Q: How does a nanobody grip a helical surface where hydrophobic side chains lie among charged and polar ones? The target is the bifunctional (p)ppGpp synthase/hydrolase RelA from Gammaproteobacteria, possibly just one domain of it.

Target sequence: MNSLEQRAKAFATQVHQNANQLRKYTNAPYIVHPAAVAELVRSVPHSPEMIAAAWLHDTVEDTQVTLDDIAQRFGTVVCRLCRNAD

Starting nanobody: QVQLVESGGGLAKPGGSLRLSCVATGTIFNIVLMGWYRQAPGKDRELVAEIYSNGVTIYADSVKGRFTISRDDAKNAVYLQMSDLKSEDTAVYYCNILAYIRRGGRYPLKNYWGQGTRVTVSS

Predicted starting complex, target first:
């Protein structure tokens, strides 16, 4: 199993879960985005960083996680892929 | 707002053990994850281990089977039990916490880093 992918999945899962829980306290709109983009990326030539970015790109769009957070934790390649996947 | 206090570093011999502690104080609403990174002289900072609030743990390959991360939610604390220490474990270890904090009626997500605690493994 790709350890980068396992970590990206763990991060994305927890961040989305916390964002869902937080909306009870902020009156913010709830946005759910399927995390299945990783399966589409697996169907073409890809890198481990592309799979990680597939797990992570919605965290930037749908939660308070920033591209700086992604760069700091996962590196600049994953961060660039998250920015460009929109 | 939030302060991190790291402790437990120091000198160890190969094969020895150390336990790092990091306690967060302040206006934490909830924690997303807590973890440990390290930086050896002349090298980039790297993940050692992290633990998510749902209990999932992630370890760097170089420490699997030797290090154990754990948490104490009552204290907002994270621990790293380091066993079978090797010279390549020599580094400054940094605590990291990603958390929502309470700031009035708002709950911003913030990323906090400790000042670092030195671990030296030498014969």
């Amino acid at each position: 199993m790709n350890s980068l992918e396992q970590r990206a999945k763990a991060f994305a899962t927890q961040v989305h879960q916390n964002a869902n829980q937080l909306r009870k306290y902020t009156n913010a709109p709830y946005i759910v985005h399927p995390a299945a983009v990783a399966e589409l990326v697996r169907s073409v030539p890809h890198s481990p960083e592309m799979i990680a970015a597939a797990w992570l790109h919605d965290t930037v769009e749908d939660t308070q996680v920033t591209l700086d957070d992604i760069a700091q934790r996962f590196g600049t390649v994953v961060c660039r892929l998250c920015r460009n996947a929109d | 707002q939030v302060q991190l206090v790291e402790s437990g570093g120091g000198l160890a011999k190969p094969g020895g053990s150390l336990r790092l502690s990091c306690v967060a104080t302040g206006t934490i609403f909830n924690i997303v994850l807590m973890g440990w990174y390290r930086q050896a002289p002349g090298k980039d900072r790297e993940l050692v281990a992290e633990i998510y609030s749902n209990g999932v743990t992630i370890y760097a390959d170089s420490v699997k089977g030797r290090f154990t991360i754990s948490r104490d939610d009552a204290k907002n604390a994270v621990y790293l039990q380091m066993s079978d220490l090797k010279s390549e474990d020599t580094a400054v270890y940094y605590c990291n916490i990603l958390a929502y904090i309470r700031r009035g009626g708002r709950y911003p997500l913030k990323n906090y880093w400790g000042q670092g605690t030195r671990v030296t493994v030498s014969s």

A: It has to cover the hydrophobic groups while leaving the polar ones a partner or access to water. The structures and outcomes here come from prediction, and real binding may differ. Numbering runs sequentially along each chain, with no antibody scheme, and every mutation is in the binder.

Q: The first round is L98R in CDR3, where leucine rests against target F11 and R73. What happens?

A: The variant ranks lower than the start, with no reliable binding arrangement. Arginine probably suits neither the hydrophobic ring of F11 nor the positive charge of R73.

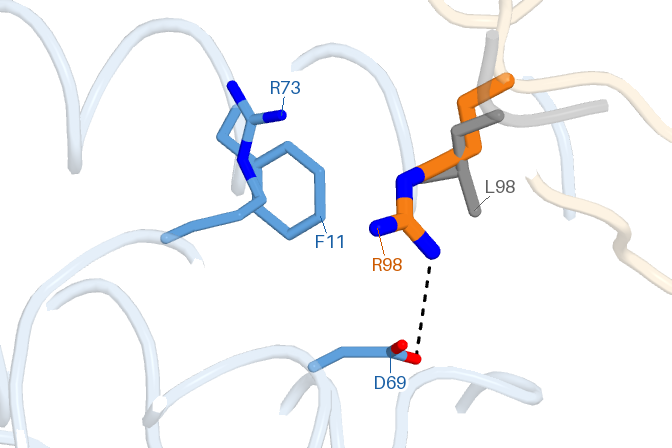
L98R near target F11, D69 and R73, with the old side chain gray, the new one orange and target residues blue. Throughout, dashed lines are the polar contacts of just the one model drawn; the text counts only contacts that most of the models share.

Q: What about Y52L with I58N in CDR2? The tyrosine covers target A10, F11 and Q14, and the isoleucine meets R7 and A10.

A: The pair is predicted to impair binding, and the placement becomes uncertain. Both mutations remove hydrophobic surface facing the helix, so either could be responsible.

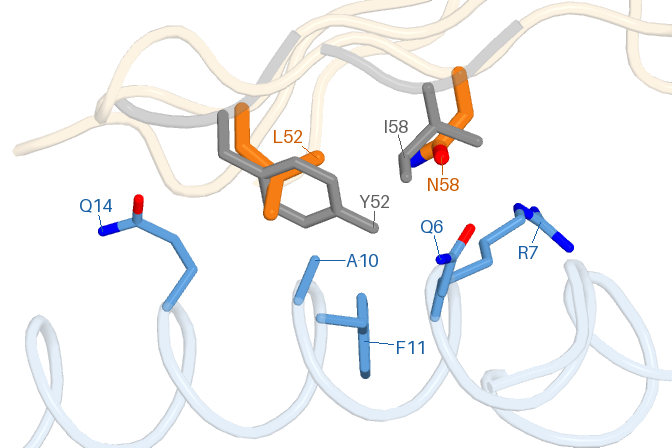
Y52L and I58N with target Q6, R7, A10, F11 and Q14.

Q: Y52Q changes the same tyrosine, together with S53R, whose serine hydrogen-bonds to target Q14. How do they fare?

A: They rank far lower, without a dependable pose. Glutamine may be a poor substitute for the ring, though the bulky arginine could also contribute.

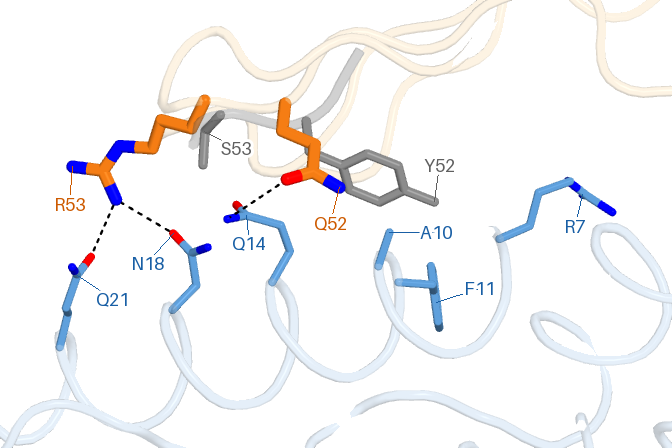
Y52Q and S53R with target R7, A10, F11, Q14, N18 and Q21.

Q: Next are E50Y and L109D. In CDR2, E50 forms a salt bridge with target R7; in CDR3, L109 lies against target Q64 and V65 and makes a backbone hydrogen bond to Q64.

A: Binding is predicted to weaken greatly, and no convincing complex emerges. Removing a charge partner and putting a charge beside valine are both plausible causes.

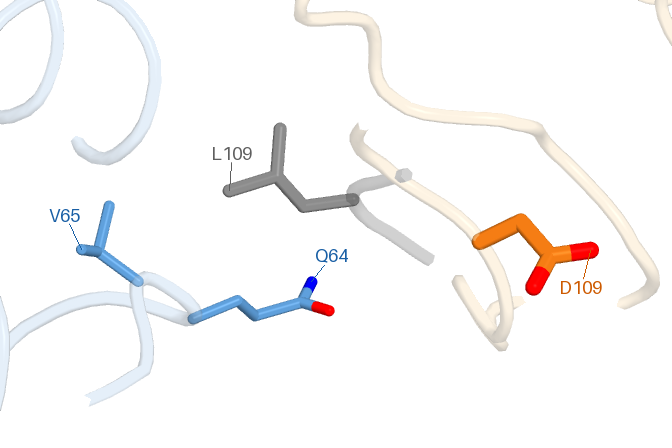
L109D overlaid on the earlier design's pose, with target Q64 and V65.

Q: And I31K with L98F? I31, in CDR1, only grazes target N18, while L98 contacts F11 and R73.

A: This ranks higher and becomes the best design so far. F98 keeps both contacts and adds target V65 and D69, while K31 makes a backbone hydrogen bond to N18. Binder S53 loses one hydrogen bond to Q14. The ring plausibly fills the space better, but the credit cannot be divided between the mutations.

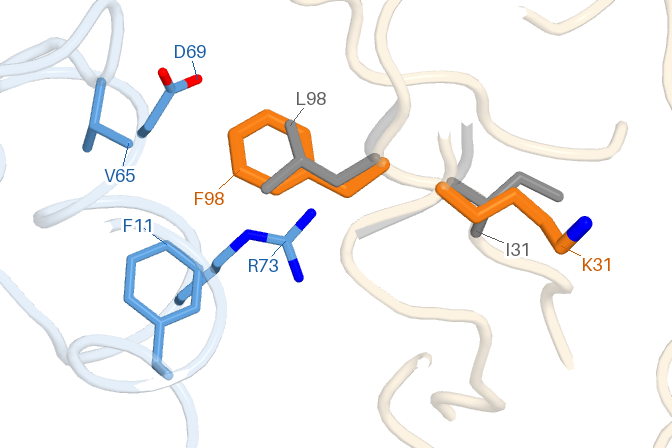
L98F, made alongside I31K, with target F11, V65, D69 and R73.

Q: On that design, what do V32S and Y52N do? V32, in CDR1, leans on target Q14, and Y52 covers A10, F11 and Q14.

A: They are predicted to be very harmful, leaving the pose unresolved. Both substitute smaller polar groups, which probably cover the helix poorly.

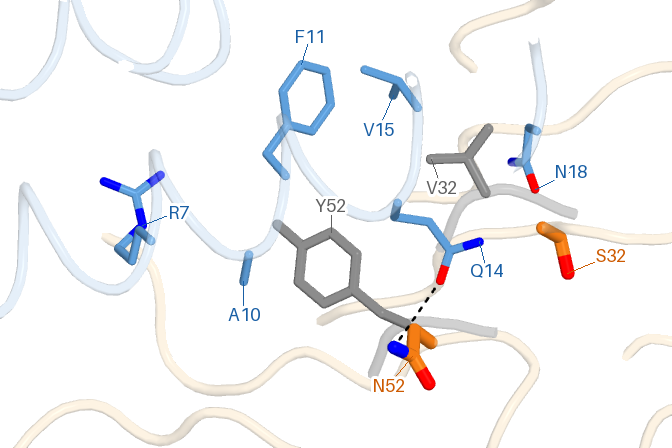
Y52N and V32S with target R7, A10, F11, Q14, V15 and N18.

Q: What about V32Q alone, replacing that valine against target Q14?

A: It ranks lower. Glutamine reaches target Q14, V15 and N18, hydrogen-bonding to N18, and binder Y52 and S53 gain hydrogen bonds. However, binder K31 and Y100 lose their contacts with N18, and L33 loses R73. The longer side chain may unsettle its neighbors.

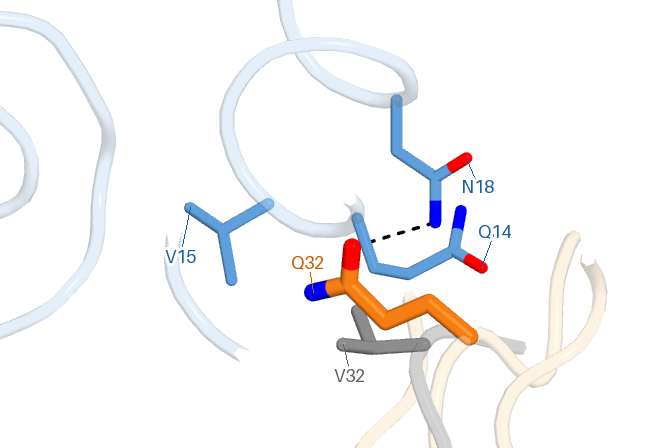
V32Q with target Q14, V15 and N18.

Q: Then come N30D in CDR1 and Y100E in CDR3. N30 brushes target N18 and Q21, and Y100 sits against N18 and L22.

A: Together they are predicted to improve binding, giving a new best design so far. D30 settles against N18, while E100 only skims target Q64. Binder V32 gains V15 and Y37 hydrogen-bonds to R73, though F29, Y107 and N111 each lose a contact. A slight reseating may explain the gain, which neither mutation can claim alone.

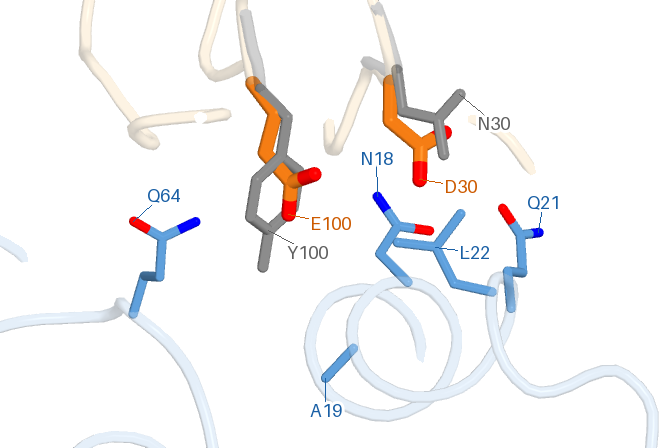
Y100E and N30D with target N18, A19, Q21, L22 and Q64.

Q: With those carried forward, how do L33W and S53L fare? L33, in CDR1, touches target F11 and R73, and the S53 backbone bonds to Q14.

A: The variant ranks far lower and cannot be placed reliably. Both side chains grow, so crowding is a reasonable guess.

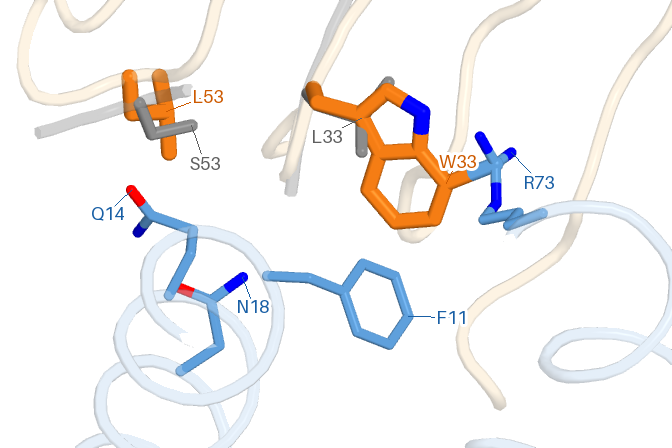
L33W and S53L with target F11, Q14, N18 and R73.

Q: What does Y52D do on its own, where the ring covers target A10, F11 and Q14?

A: It is predicted to weaken binding sharply, with no trustworthy pose. This isolates position 52. Since variants containing leucine, glutamine and asparagine there also rank lower, the patch seems to need a broad aromatic face.

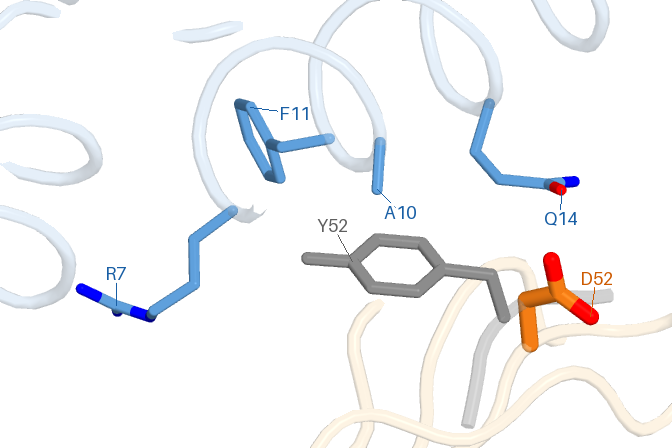
Y52D with target R7, A10, F11 and Q14.

Q: How about N54F with F98W? The N54 backbone, in CDR2, bonds to target Q14, and F98 contacts F11, V65, D69 and R73.

A: These rank far lower. The binder shifts: F54 lies against Q14 without the hydrogen bond, and W98 and L33 both lose R73. Some contacts form elsewhere, but one or both larger side chains may be too bulky for the earlier fit.

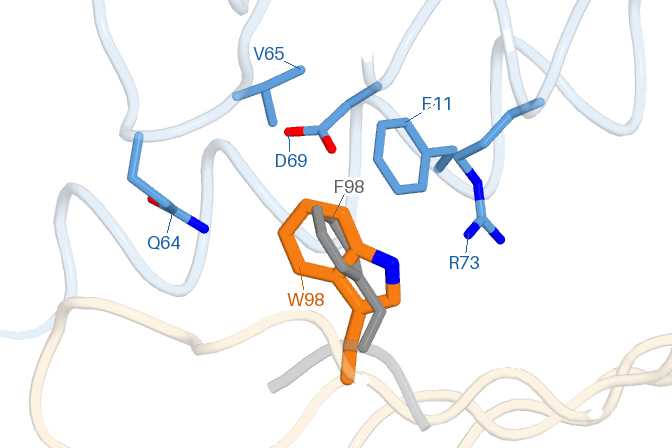
F98W with target F11, Q64, V65, D69 and R73.

Q: And E50L? The glutamate now forms salt bridges with both target R7 and R73.

A: The mutation is predicted to be strongly harmful, and the binder finds no clear position. Leucine cannot balance the arginines, so the negative charge probably matters, which also fits the earlier variant containing E50Y.

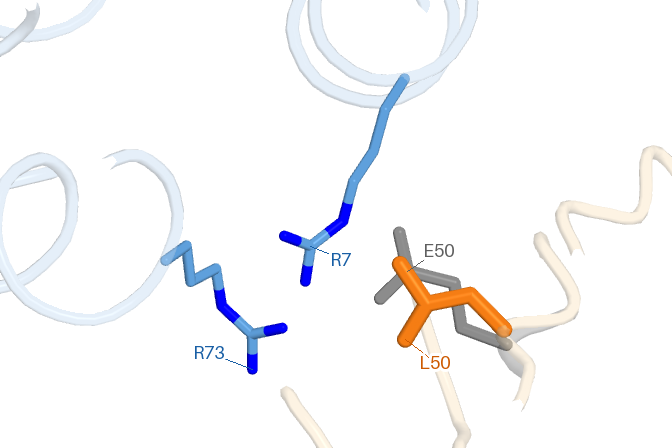
E50L overlaid on the earlier design's pose, with target R7 and R73.

Q: The next round pairs L33A with Y107F. L33 contacts target F11 and R73, and Y107, in CDR3, bonds to Q64 through its backbone.

A: Predicted binding is greatly impaired. A33 loses F11 and hardly reaches R73, while F107 keeps the backbone bond. Binder Y37 loses its bond to R73, and W113 gains one to Q72. A gap left by alanine is the likelier cause, though it is not isolated.

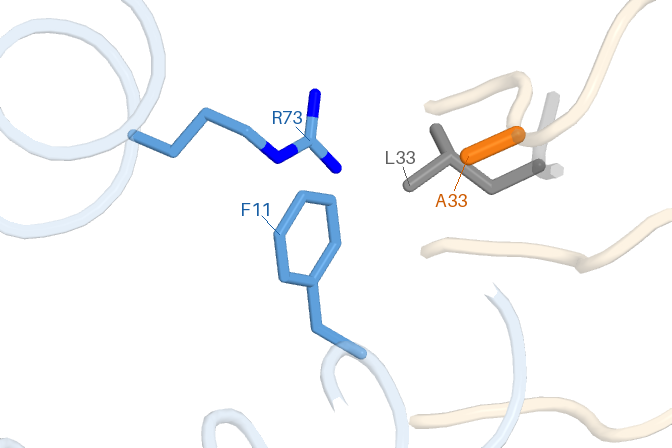
L33A with target F11 and R73.

Q: What of D30N with P108R? D30 rests on target N18, and P108, in CDR3, scarcely meets Q64.

A: They rank lower. N30 only brushes N18, and R108 gains no real contact. Binder S53 and N54 engage Q14 more, but K31, V32 and Y37 each lose an interaction. Either the lost acid or a loop loosened by removing proline could be responsible.

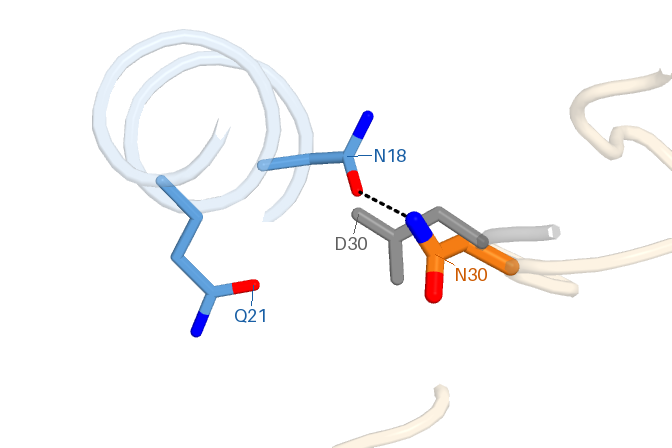
D30N with target N18 and Q21.

Q: V56A trims a CDR2 valine that only just reaches target A10. What follows?

A: It is predicted to be harmful. Alanine makes no lasting target contact. So faint a touch hardly explains the result, though valine might help support the loop.

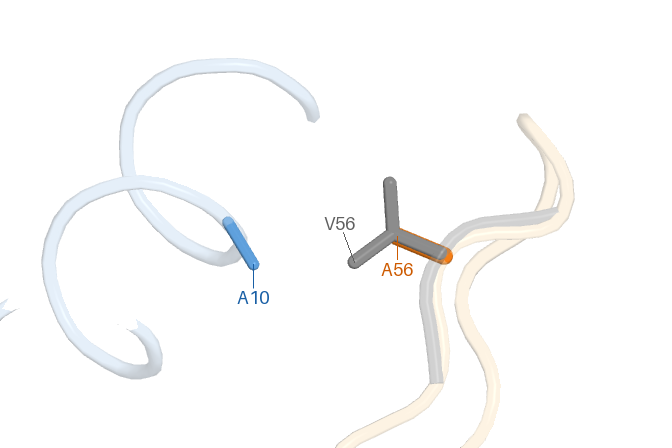
V56A with target A10.

Q: And I58M, where isoleucine now lies against target Q6, R7 and A10?

A: That ranks lower. Methionine keeps Q6 and R7 but loses A10, and binder Y37 loses its bond to R73. A branched hydrophobic side chain seems to fit better, consistent with the earlier I58N variant.

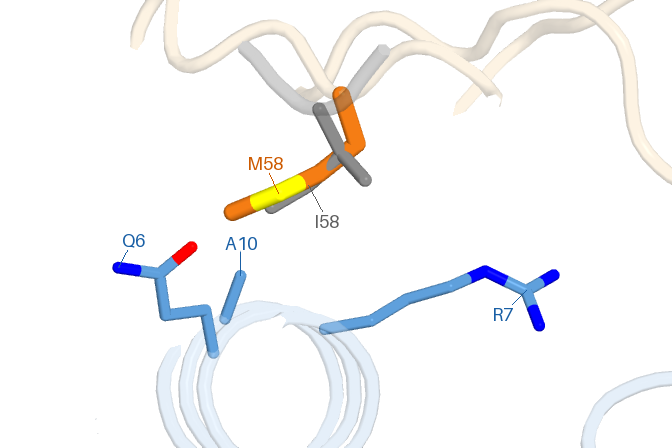
I58M with target Q6, R7 and A10.

Q: What about S53R with L109S? The S53 backbone bonds to target Q14, while L109 covers Q64 and V65 and bonds to Q64.

A: The pair is predicted to weaken binding. R53 keeps its bond and adds side-chain contact with Q14, so arginine can be accommodated. S109 retains only a faint touch on Q64, and binder F98 also loses V65. Uncovering that valine may be the main cost, although other contacts change too.

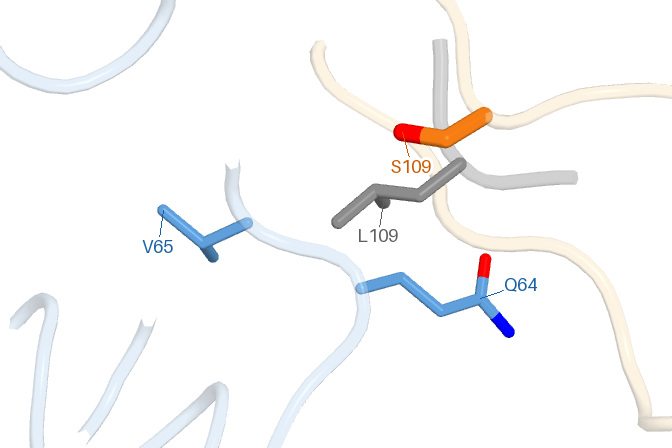
L109S with target Q64 and V65.

Q: How do F29N and F98M compare? F29, in CDR1, now has no persistent target contact, while F98 meets F11, V65, D69 and R73.

A: They rank below the best design so far. N29 stays out of contact, M98 keeps only F11 and R73, and binder L109 no longer rests against Q64. Methionine may fill the space less well than phenylalanine, though an effect of F29N on its loop remains possible.

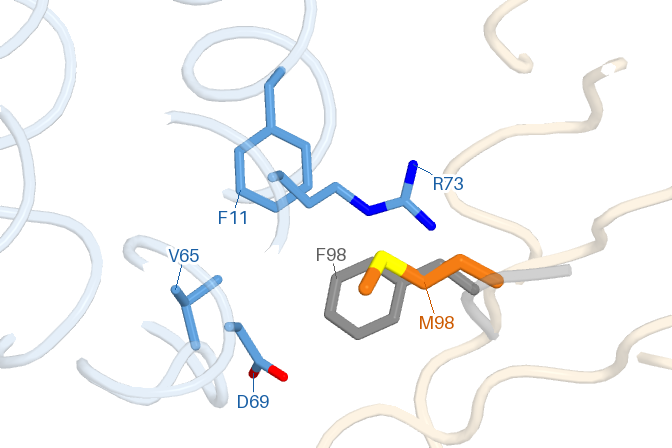
F98M with target F11, V65, D69 and R73.

Q: And Y107H, where the tyrosine's backbone bonds to target Q64?

A: It is predicted to strengthen binding and is kept. H107 only grazes Q64, binder R106 moves against Q64, and F98 loses V65 and R73. These contacts do not readily explain the gain; CDR3 may be rearranging.

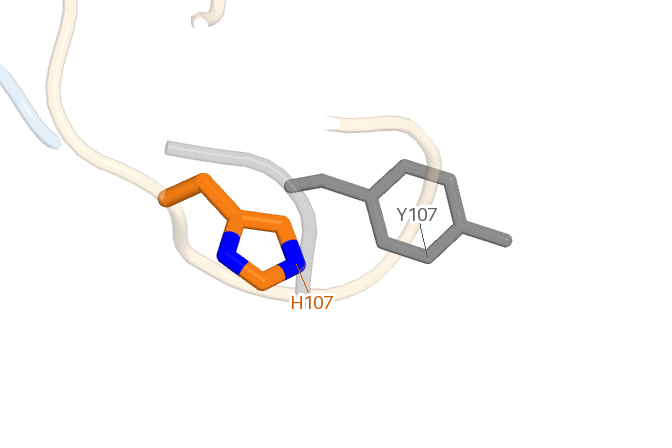
Y107H, with no target residue near enough to be drawn.

Q: Which design is best overall?

A: The one carrying N30D, I31K, L98F, Y100E and Y107H. It ranks far higher than the start, and its predicted interface is moderately confident.

Final nanobody: QVQLVESGGGLAKPGGSLRLSCVATGTIFDKVLMGWYRQAPGKDRELVAEIYSNGVTIYADSVKGRFTISRDDAKNAVYLQMSDLKSEDTAVYYCNIFAEIRRGGRHPLKNYWGQGTRVTVSS

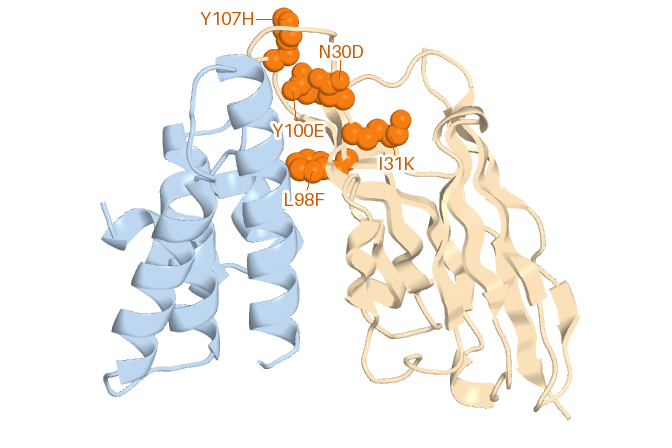
The final complex, with the target pale blue, the binder pale orange and side chains that differ from the start as orange spheres.

Q: What does this target want from a binder?

A: The predictions favor hydrophobic cover around target F11, with charge and hydrogen bonds alongside. On the binder, that means tyrosine at 52, leucine at 33 and phenylalanine at 98, flanked by branched hydrophobics: V32 against target Q14 and V15, I58 against Q6, R7 and A10, L109 against Q64 and V65, and V56 nearby. An acid at binder position 50 pairs with target R7 and R73, supported by hydrogen bonds from Y37, N96 and N111. The backbones of binder S53 and N54 hold target Q14.

The evidence is clearest for binder Y52, E50, V32, V56 and I58, each changed alone; the preferences at 33 and 109, and for phenylalanine at 98, rest on paired mutations. At the edges, the predictions favor histidine at 107 and accept polar residues at 30, 31 and 100.

They disfavor removing the ring at 52 or the charge at 50, placing arginine at 98, and shrinking the hydrophobic side chains or making them polar. Variants with tryptophan at 33 or 98 also rank far lower, suggesting that a close fit matters more than bulk.